# Side-chain replacements in a minibinder against a Nostoc GCN5-related N-acetyltransferase

Target, a GCN5-related N-acetyltransferase from Nostoc: MEFQLRQANKDDWDFIWSLRVVTMKDMIAQSYGWDENIQRSYAQESLTGKLILVYGVAVGVITFSDWGEQLHLTWLAIVPQMQRQGLGSNLIQYCQQQATKLGKPLTLQVLRNNPAVSLYRRFGFEISEQNTSDKCKDARLMRW

Starting binder, 69 residues: MSKAEEMLKAMRGFLKALNSEETKRLLSEEERRALKRKLNRAFTEGDEEEMRRVSREFRALLERRRAAQ

Co-folded model of the target and the binder:
Amino acid sequence: MEFQLRQANKDDWDFIWSLRVVTMKDMIAQSYGWDENIQRSYAQESLTGKLILVYGVAVGVITFSDWGEQLHLTWLAIVPQMQRQGLGSNLIQYCQQQATKLGKPLTLQVLRNNPAVSLYRRFGFEISEQNTSDKCKDARLMRW
Amino acid sequence: MSKAEEMLKAMRGFLKALNSEETKRLLSEEERRALKRKLNRAFTEGDEEEMRRVSREFRALLERRRAAQ
């Protein structure tokens, strides 16, 4: 499935926030708890990221952070109806290509209850035992 | 034939109609943003029925504004 990327902007806020709620709220509520103010702050960071478009329609968001020695995938989300269509695999490969271009490992954090862990493992990510102290004990750092 | 493809086509058509010159002339920016907000929520939730409801709301509003011209 082909996709395009577009720089996000303030007019995309309603989409990004709806996407955060629909893809993350249940998992976060079952993990460390859903605080709307905190989650709005995290979603606002994605205004600096890119929208994932299919046929000109925004279907997801991808956000990177360059941590100096590694490229960190801060958030990758796709609307539920576009999942299991091969788009997730293509996007993971895209992320790996970006890290390869920079010559850096690619990292991400995934909640323990997130079923995407198996998909990331199929693409060669491994759980890293070298966690920097973070505020959520329910997340695992994965590295490629 | 997939439901995902149908919703994607519907979303594309709706966004195109919301951005048309006629719609911009007949509806305020606030009204267009409110419809877009409802549509974004319905789309991200995968709620096909709600997308159709919002589409009907949009058409009814356009019809009323055309009649008032």

The target site combines a nonpolar patch (V54, Y55, V57, V59, V79 and M82) with a helical face bearing D14, F15 and S18, and the polar Q81 lies beside the patch. From binder helix 1, M7 rests on target Q81, L8 on V54, Y55, V57 and M82, and M11 on V57. From helix 3, R37 forms a salt bridge with target D14, N40 meets F15, and T44 lies against F15, S18 and V79. Binder F43 covers target V57, V59 and V79 and makes a backbone hydrogen bond to Q81.

All structures and binding outcomes here are computed predictions, not measurements. Each round modifies the incumbent, the best design so far.

## Round 1: A4W, F43I, E45L

According to the structural model, A to W at position 4, F to I at 43 and E to L at 45 together greatly decrease binding. W4 settles against target Q81 and M82, and L45 makes a backbone hydrogen bond to Q81. However, I43 only grazes the patch that the phenyl ring covered, and binder M11 leaves target V57. The lost nonpolar contact plausibly outweighs the additions, and the starting design remains the incumbent.

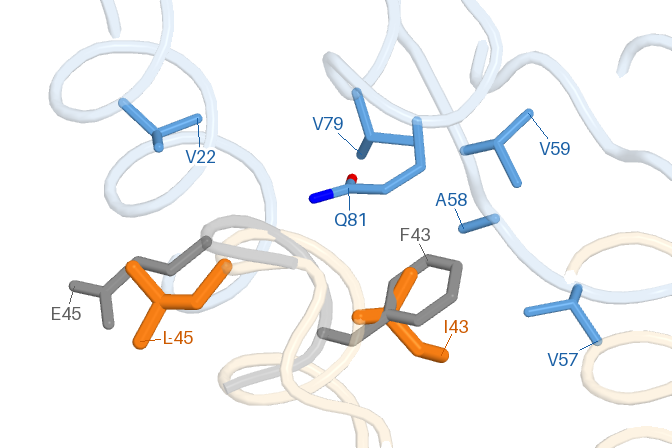
F43I and E45L near target V22, V57, V59, V79 and Q81, with old side chains gray, new ones orange and target residues blue. Here and below, any dashes link polar atoms that lie close in one sampled model; the description keeps to bonds found in a majority of the models.

## Round 2: M7Y, R41Y, G46A

There is reason to expect that M to Y at position 7, R to Y at 41 and G to A at 46 make binding weaker. Y7 keeps the contact with target Q81, Y41 stays marginal to S18, and the loop residue A46 now presses on Q81. These contacts do not explain the decline, and the variant is dropped.

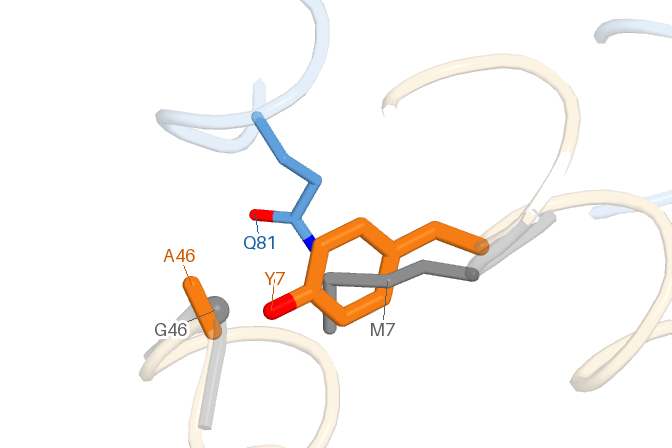
M7Y and G46A beside target Q81.

## Round 3: M7L, T44S

With M to L at position 7 and T to S at 44, the modelled complex seems more loosely bound. L7 meets target Q81 as methionine did. S44 hydrogen-bonds to target S18 and keeps F15 but no longer lies against V79, suggesting that a polar bond poorly compensates for the missing methyl group. Neither replacement is kept.

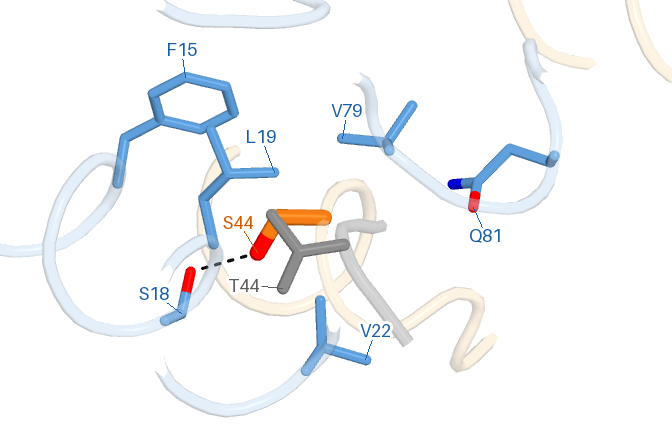
T44S among target F15, S18, L19, V22, V79 and Q81.

## Round 4: N40E, T44V

The variant with N to E at position 40 and T to V at 44 is predicted to bind more strongly than the incumbent. Valine has threonine's shape with a methyl in place of the hydroxyl, and it adds target V22 to the contacts with F15, S18 and V79. E40 largely withdraws from target F15. A better nonpolar fit at 44 is the likely reason, although the replacements are not separated. This design becomes the incumbent.

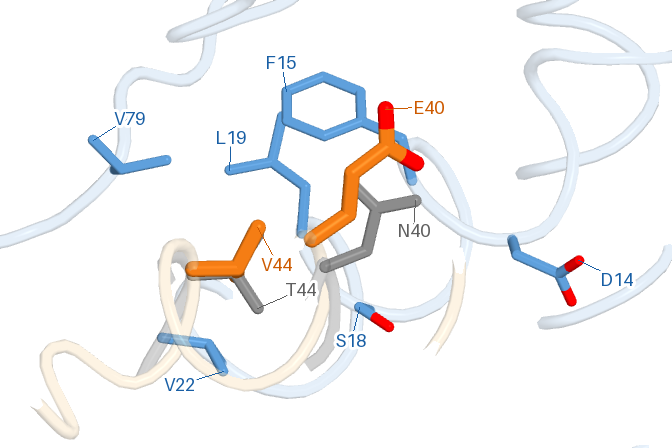
T44V and N40E with target D14, F15, S18, V22 and V79.

## Round 5: R41Q, G46R

The binder with R to Q at position 41 and G to R at 46 underperforms the incumbent in predicted binding. Q41 remains peripheral to target S18, while R46 reaches P80 and Q81. The added contacts do not account for the loss; as in round 2, the binder loop may prefer glycine's backbone freedom. The incumbent stands.

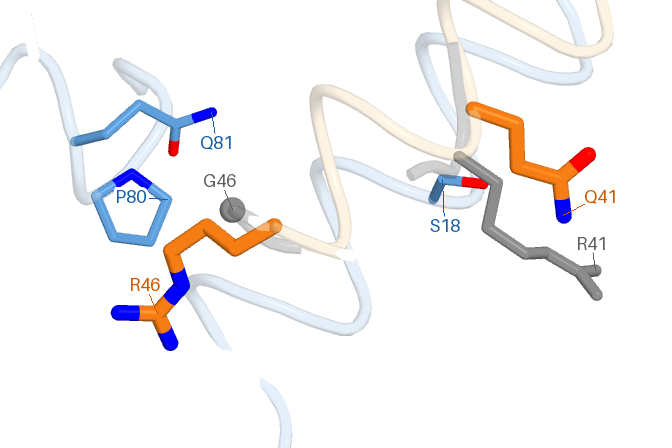
G46R and R41Q near target S18, P80 and Q81.

## Round 6: M7Y, F43N

After M to Y at position 7 and F to N at 43, the binder is expected to show a large loss in affinity. Y7 leans more fully on target Q81. N43 hydrogen-bonds to Q81 and the A58 backbone but gives up the packing on target V57, V59 and V79, and binder V44 also loses V79. A small amide appears to be a poor cover for these valines. The pair is discarded.

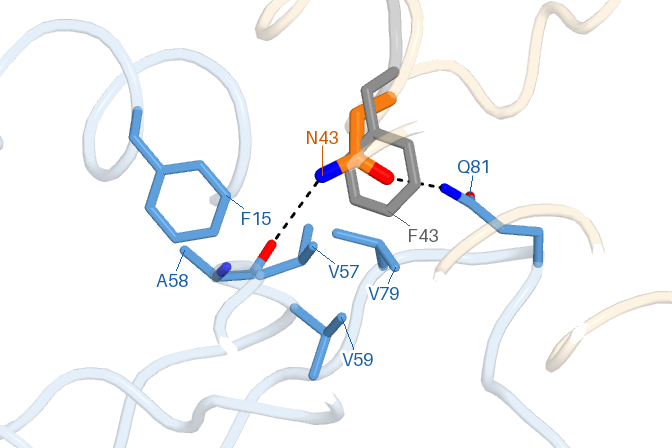
F43N with target V57, A58, V59, V79 and Q81.

## Round 7: R12E, V44Y

According to the model, R to E at position 12 with V to Y at 44 sharply decreases binding. E12 still meets target Y55, as arginine did. Y44 loses target V22, while binder F43 slips off V57 and binder R37 packs less closely on D14. Tyrosine may be too bulky to let helix 3 seat properly, though the charge reversal could contribute. The incumbent is unchanged.

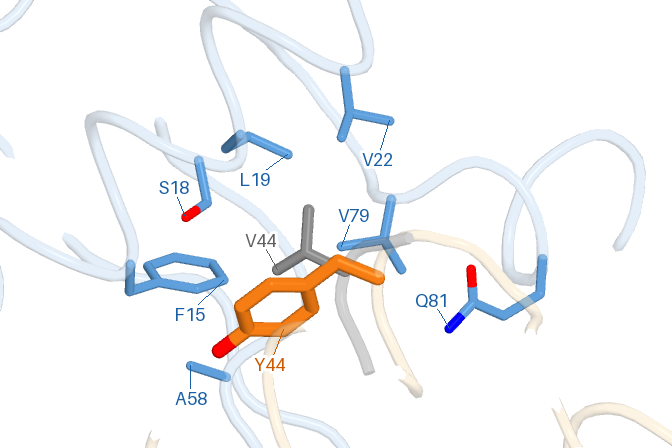
V44Y among target F15, S18, L19, V22 and V79.

## Round 8: M11D, F43I

M to D at position 11 and F to I at 43 can be expected to make binding weaker. The binder's new aspartate scarcely reaches target V57, where methionine had packed. I43 keeps the backbone hydrogen bond to target Q81 but not the packing on V57, V59 and V79. Both replacements strip nonpolar cover from the same patch, which probably explains the result, and neither is retained.

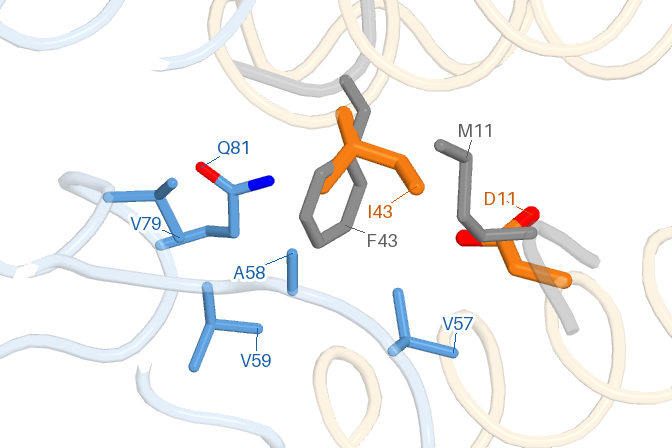
F43I and M11D near target V57, V59, V79 and Q81.

## Round 9: M11W, F43W, V44M

With M to W at position 11, F to W at 43 and V to M at 44, the predicted complex seems far more loosely bound. W11 stays on target V57, and M44 additionally reaches L19. W43, however, shifts from target V57 and V59 toward Q81 and M82, and binder R37 loses its salt bridge to D14. The combined bulk seems to displace helix 3, and the variant is set aside.

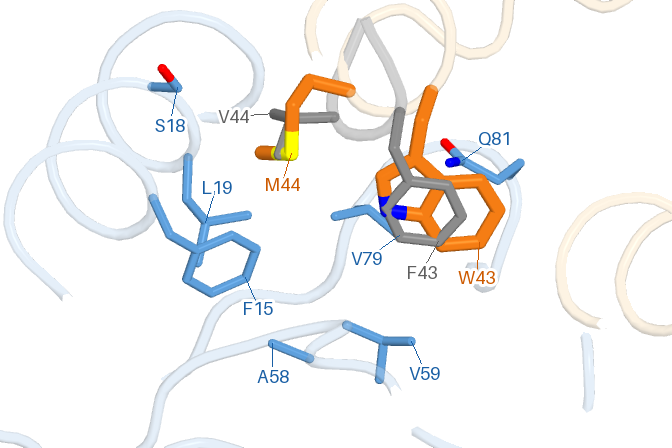
V44M and F43W with target F15, S18, L19, V59, V79 and Q81.

## Round 10: R12F, V44T

The variant with R to F at position 12 and V to T at 44 is computed to bind much less strongly than the incumbent. F12 only brushes target Y55 and V57, whereas arginine lay against Y55. T44 keeps target S18 and V79 but loses F15 and V22, consistent with a preference for valine's nonpolar branches. Neither replacement is carried forward.

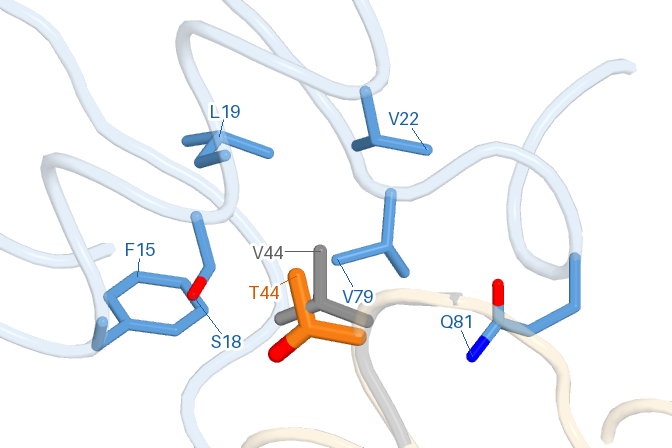
V44T among target F15, S18, V22 and V79.

## Round 11: R37A, E45R

The binder with R to A at position 37 and E to R at 45 roughly matches the incumbent in predicted binding. A37 cannot form the salt bridge with target D14, and R45, like the glutamate, hardly meets V22. The bridge thus appears dispensable here, unless R45 compensates in a way the contacts do not show. The incumbent is retained.

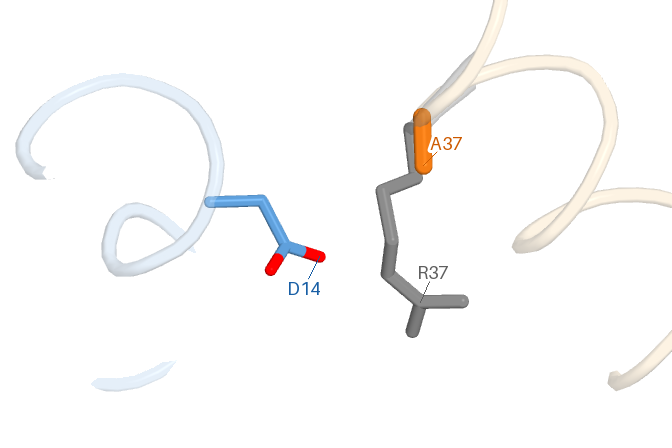
R37A opposite target D14.

## Round 12: R12A, E40L

After R to A at position 12 and E to L at 40, the model predicts a loss in affinity. A12 is too short to rest on target Y55, and L40 gives up even the faint contact with F15. Binder E5 gains a hydrogen bond to target Y55, apparently without making up the difference. The pair is not kept.

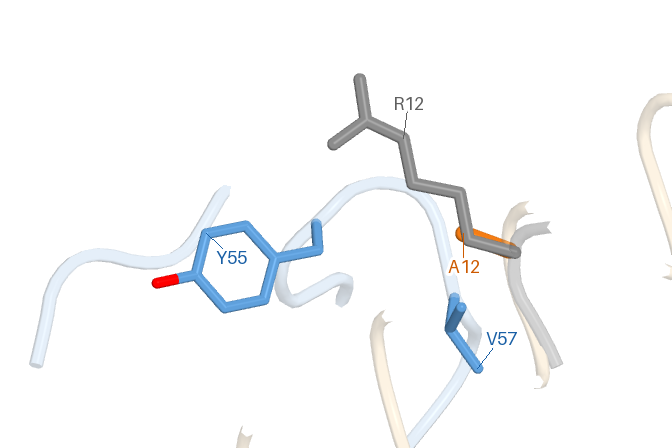
R12A near target Y55 and V57.

## Round 13: M7L, K9Q

According to the structural model, M to L at position 7 with K to Q at 9 increases binding. L7 sits against target Q81, which the incumbent's methionine only skims. Q9 lightly touches target Y55, where lysine had no stable contact, and binder A4 meets target Q85. These modest changes may tighten the edge of the interface. L7 also appeared in round 3, so that decline more likely reflects S44. This variant is the new incumbent.

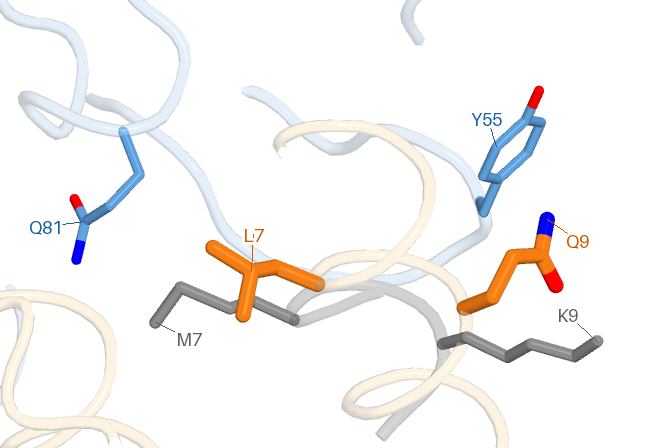
M7L and K9Q with target Y55 and Q81.

## Round 14: L8F, L39G, R56E

There is reason to expect that L to F at position 8, L to G at 39 and R to E at 56 make binding stronger. F8 occupies leucine's place against target V54, Y55, V57 and M82, and its broad ring may fill it better. Binder R12 gains target V57, and binder R33 forms a salt bridge with target D11. Positions 39 and 56 have no stable target contact before or after, but could act indirectly. All three replacements enter the incumbent.

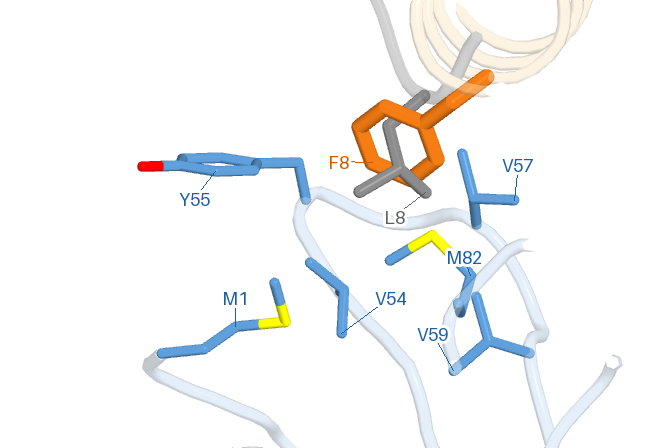
L8F among target V54, Y55, V57, V59 and M82.

## Round 15: F8G, R37K

With F to G at position 8 and R to K at 37, the complex seems far more loosely bound in the prediction. The model cannot place this binder reliably, so its contacts are unknown. Lysine preserves the charge that paired with target D14, whereas glycine removes the ring from V54, Y55, V57 and M82 and tends to destabilize helices. G8 is therefore the likelier cause, and the incumbent stays.

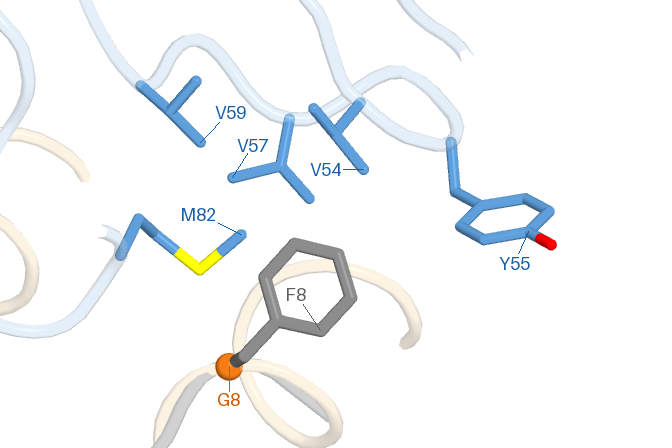
F8G near target V54, Y55, V57 and M82, with the variant laid onto the earlier design's pose.

## Round 16: F8A, R33F

The variant with F to A at position 8 and R to F at 33 is predicted to bind much less strongly. A8 retains only glancing contact with target V54, Y55, V57 and M82, and F33 forfeits the salt bridge to target D11. Because alanine suits helices, this result hints that position 8 needs side-chain volume, although the lost bridge may share responsibility. The variant is dropped.

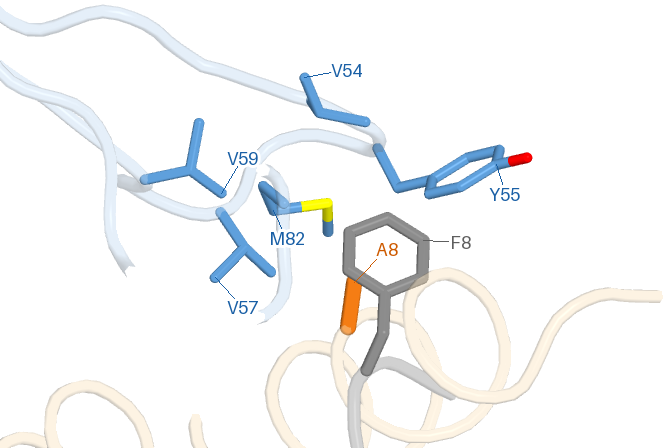
F8A with target V54, Y55, V57, V59 and M82.

## Round 17: R37Y, R41L

The binder with R to Y at position 37 and R to L at 41 is expected to underperform the incumbent by a wide margin. Y37 trades the salt bridge with target D14 for packing on D11, and L41 moves from the fringe of S18 onto D14. Since round 11 tolerates losing the bridge, the cost may come from crowding these aspartates with greasy groups while removing both positive charges. The incumbent is kept.

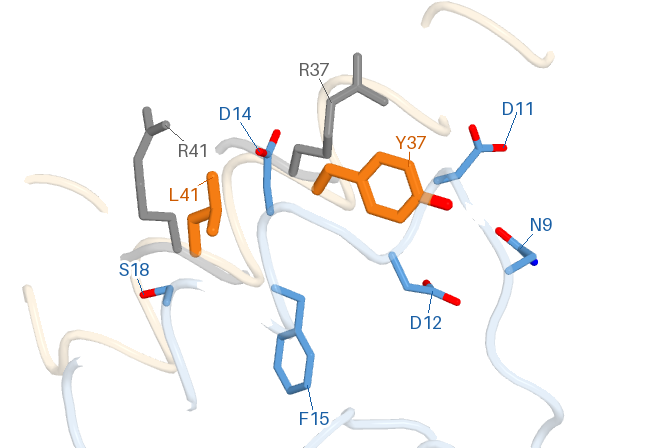
R37Y and R41L facing target D11, D14, F15 and S18.

## Round 18: R41I, F43L

After R to I at position 41 and F to L at 43, the binder is predicted to show near parity in affinity with the incumbent. I41 stays peripheral to target D14 and S18. L43 keeps the backbone hydrogen bond to target Q81 but loses the ring's packing, while binder F8 extends to V59. F8 may partly compensate, so the phenyl ring at 43 is not indispensable in this setting. The incumbent is not replaced.

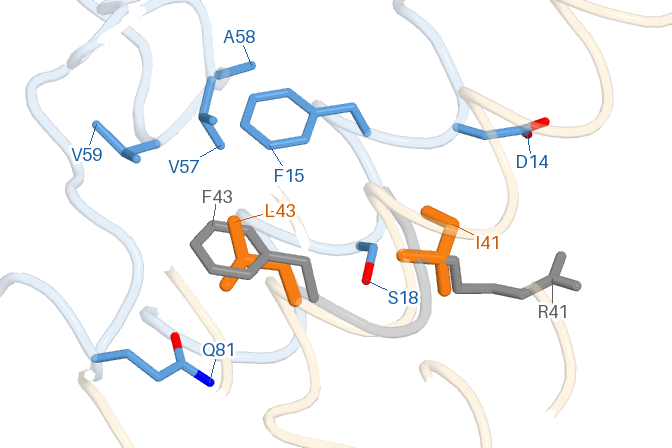
F43L and R41I near target D14, S18, V57, V59 and Q81.

## The resulting design

The best design overall is that of round 14: MSKAEELFQAMRGFLKALNSEETKRLLSEEERRALKRKGERAFVEGDEEEMRRVSEEFRALLERRRAAQ

It carries M7L, L8F, K9Q, L39G, N40E, T44V and R56E. Its interface is modelled with confidence, and it is predicted to bind far more strongly than the starting design.

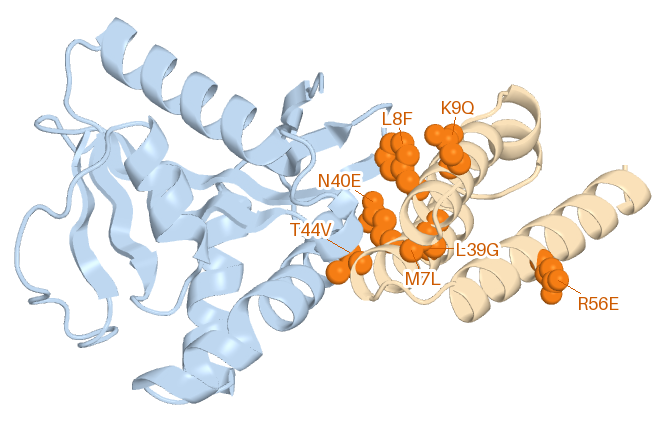
The whole final complex, with the target pale blue, the binder pale orange and side chains that differ from the start as orange spheres.

## What the target wants from a binder

Since every round combines replacements, preferences at single positions are inferences. The predictions favor an interface carried by binder positions 8, 43 and 44. Position 8 needs a large hydrophobic side chain, preferably phenylalanine, against target V54, Y55, V57 and M82. Position 43 suits phenylalanine over target V57, V59 and V79, with leucine tolerated in a design containing F8. Position 44 suits compact, nonpolar valine between target F15, S18, V22 and V79.

Around this core, the predictions favor binder M11 on target V57, R12 along Y55, L7 with Q9 at the rim, and glycine at 46. Binder R33 and R37 complement target D11 and D14, although the R37 bridge alone appears optional.

The predictions argue against glycine or alanine at binder position 8, against isoleucine, asparagine or tryptophan at 43, and against polar or larger residues at 44. They also disfavor hydrophobic groups pressed onto the target's aspartates, and new hydrogen bonds gained at the expense of nonpolar packing.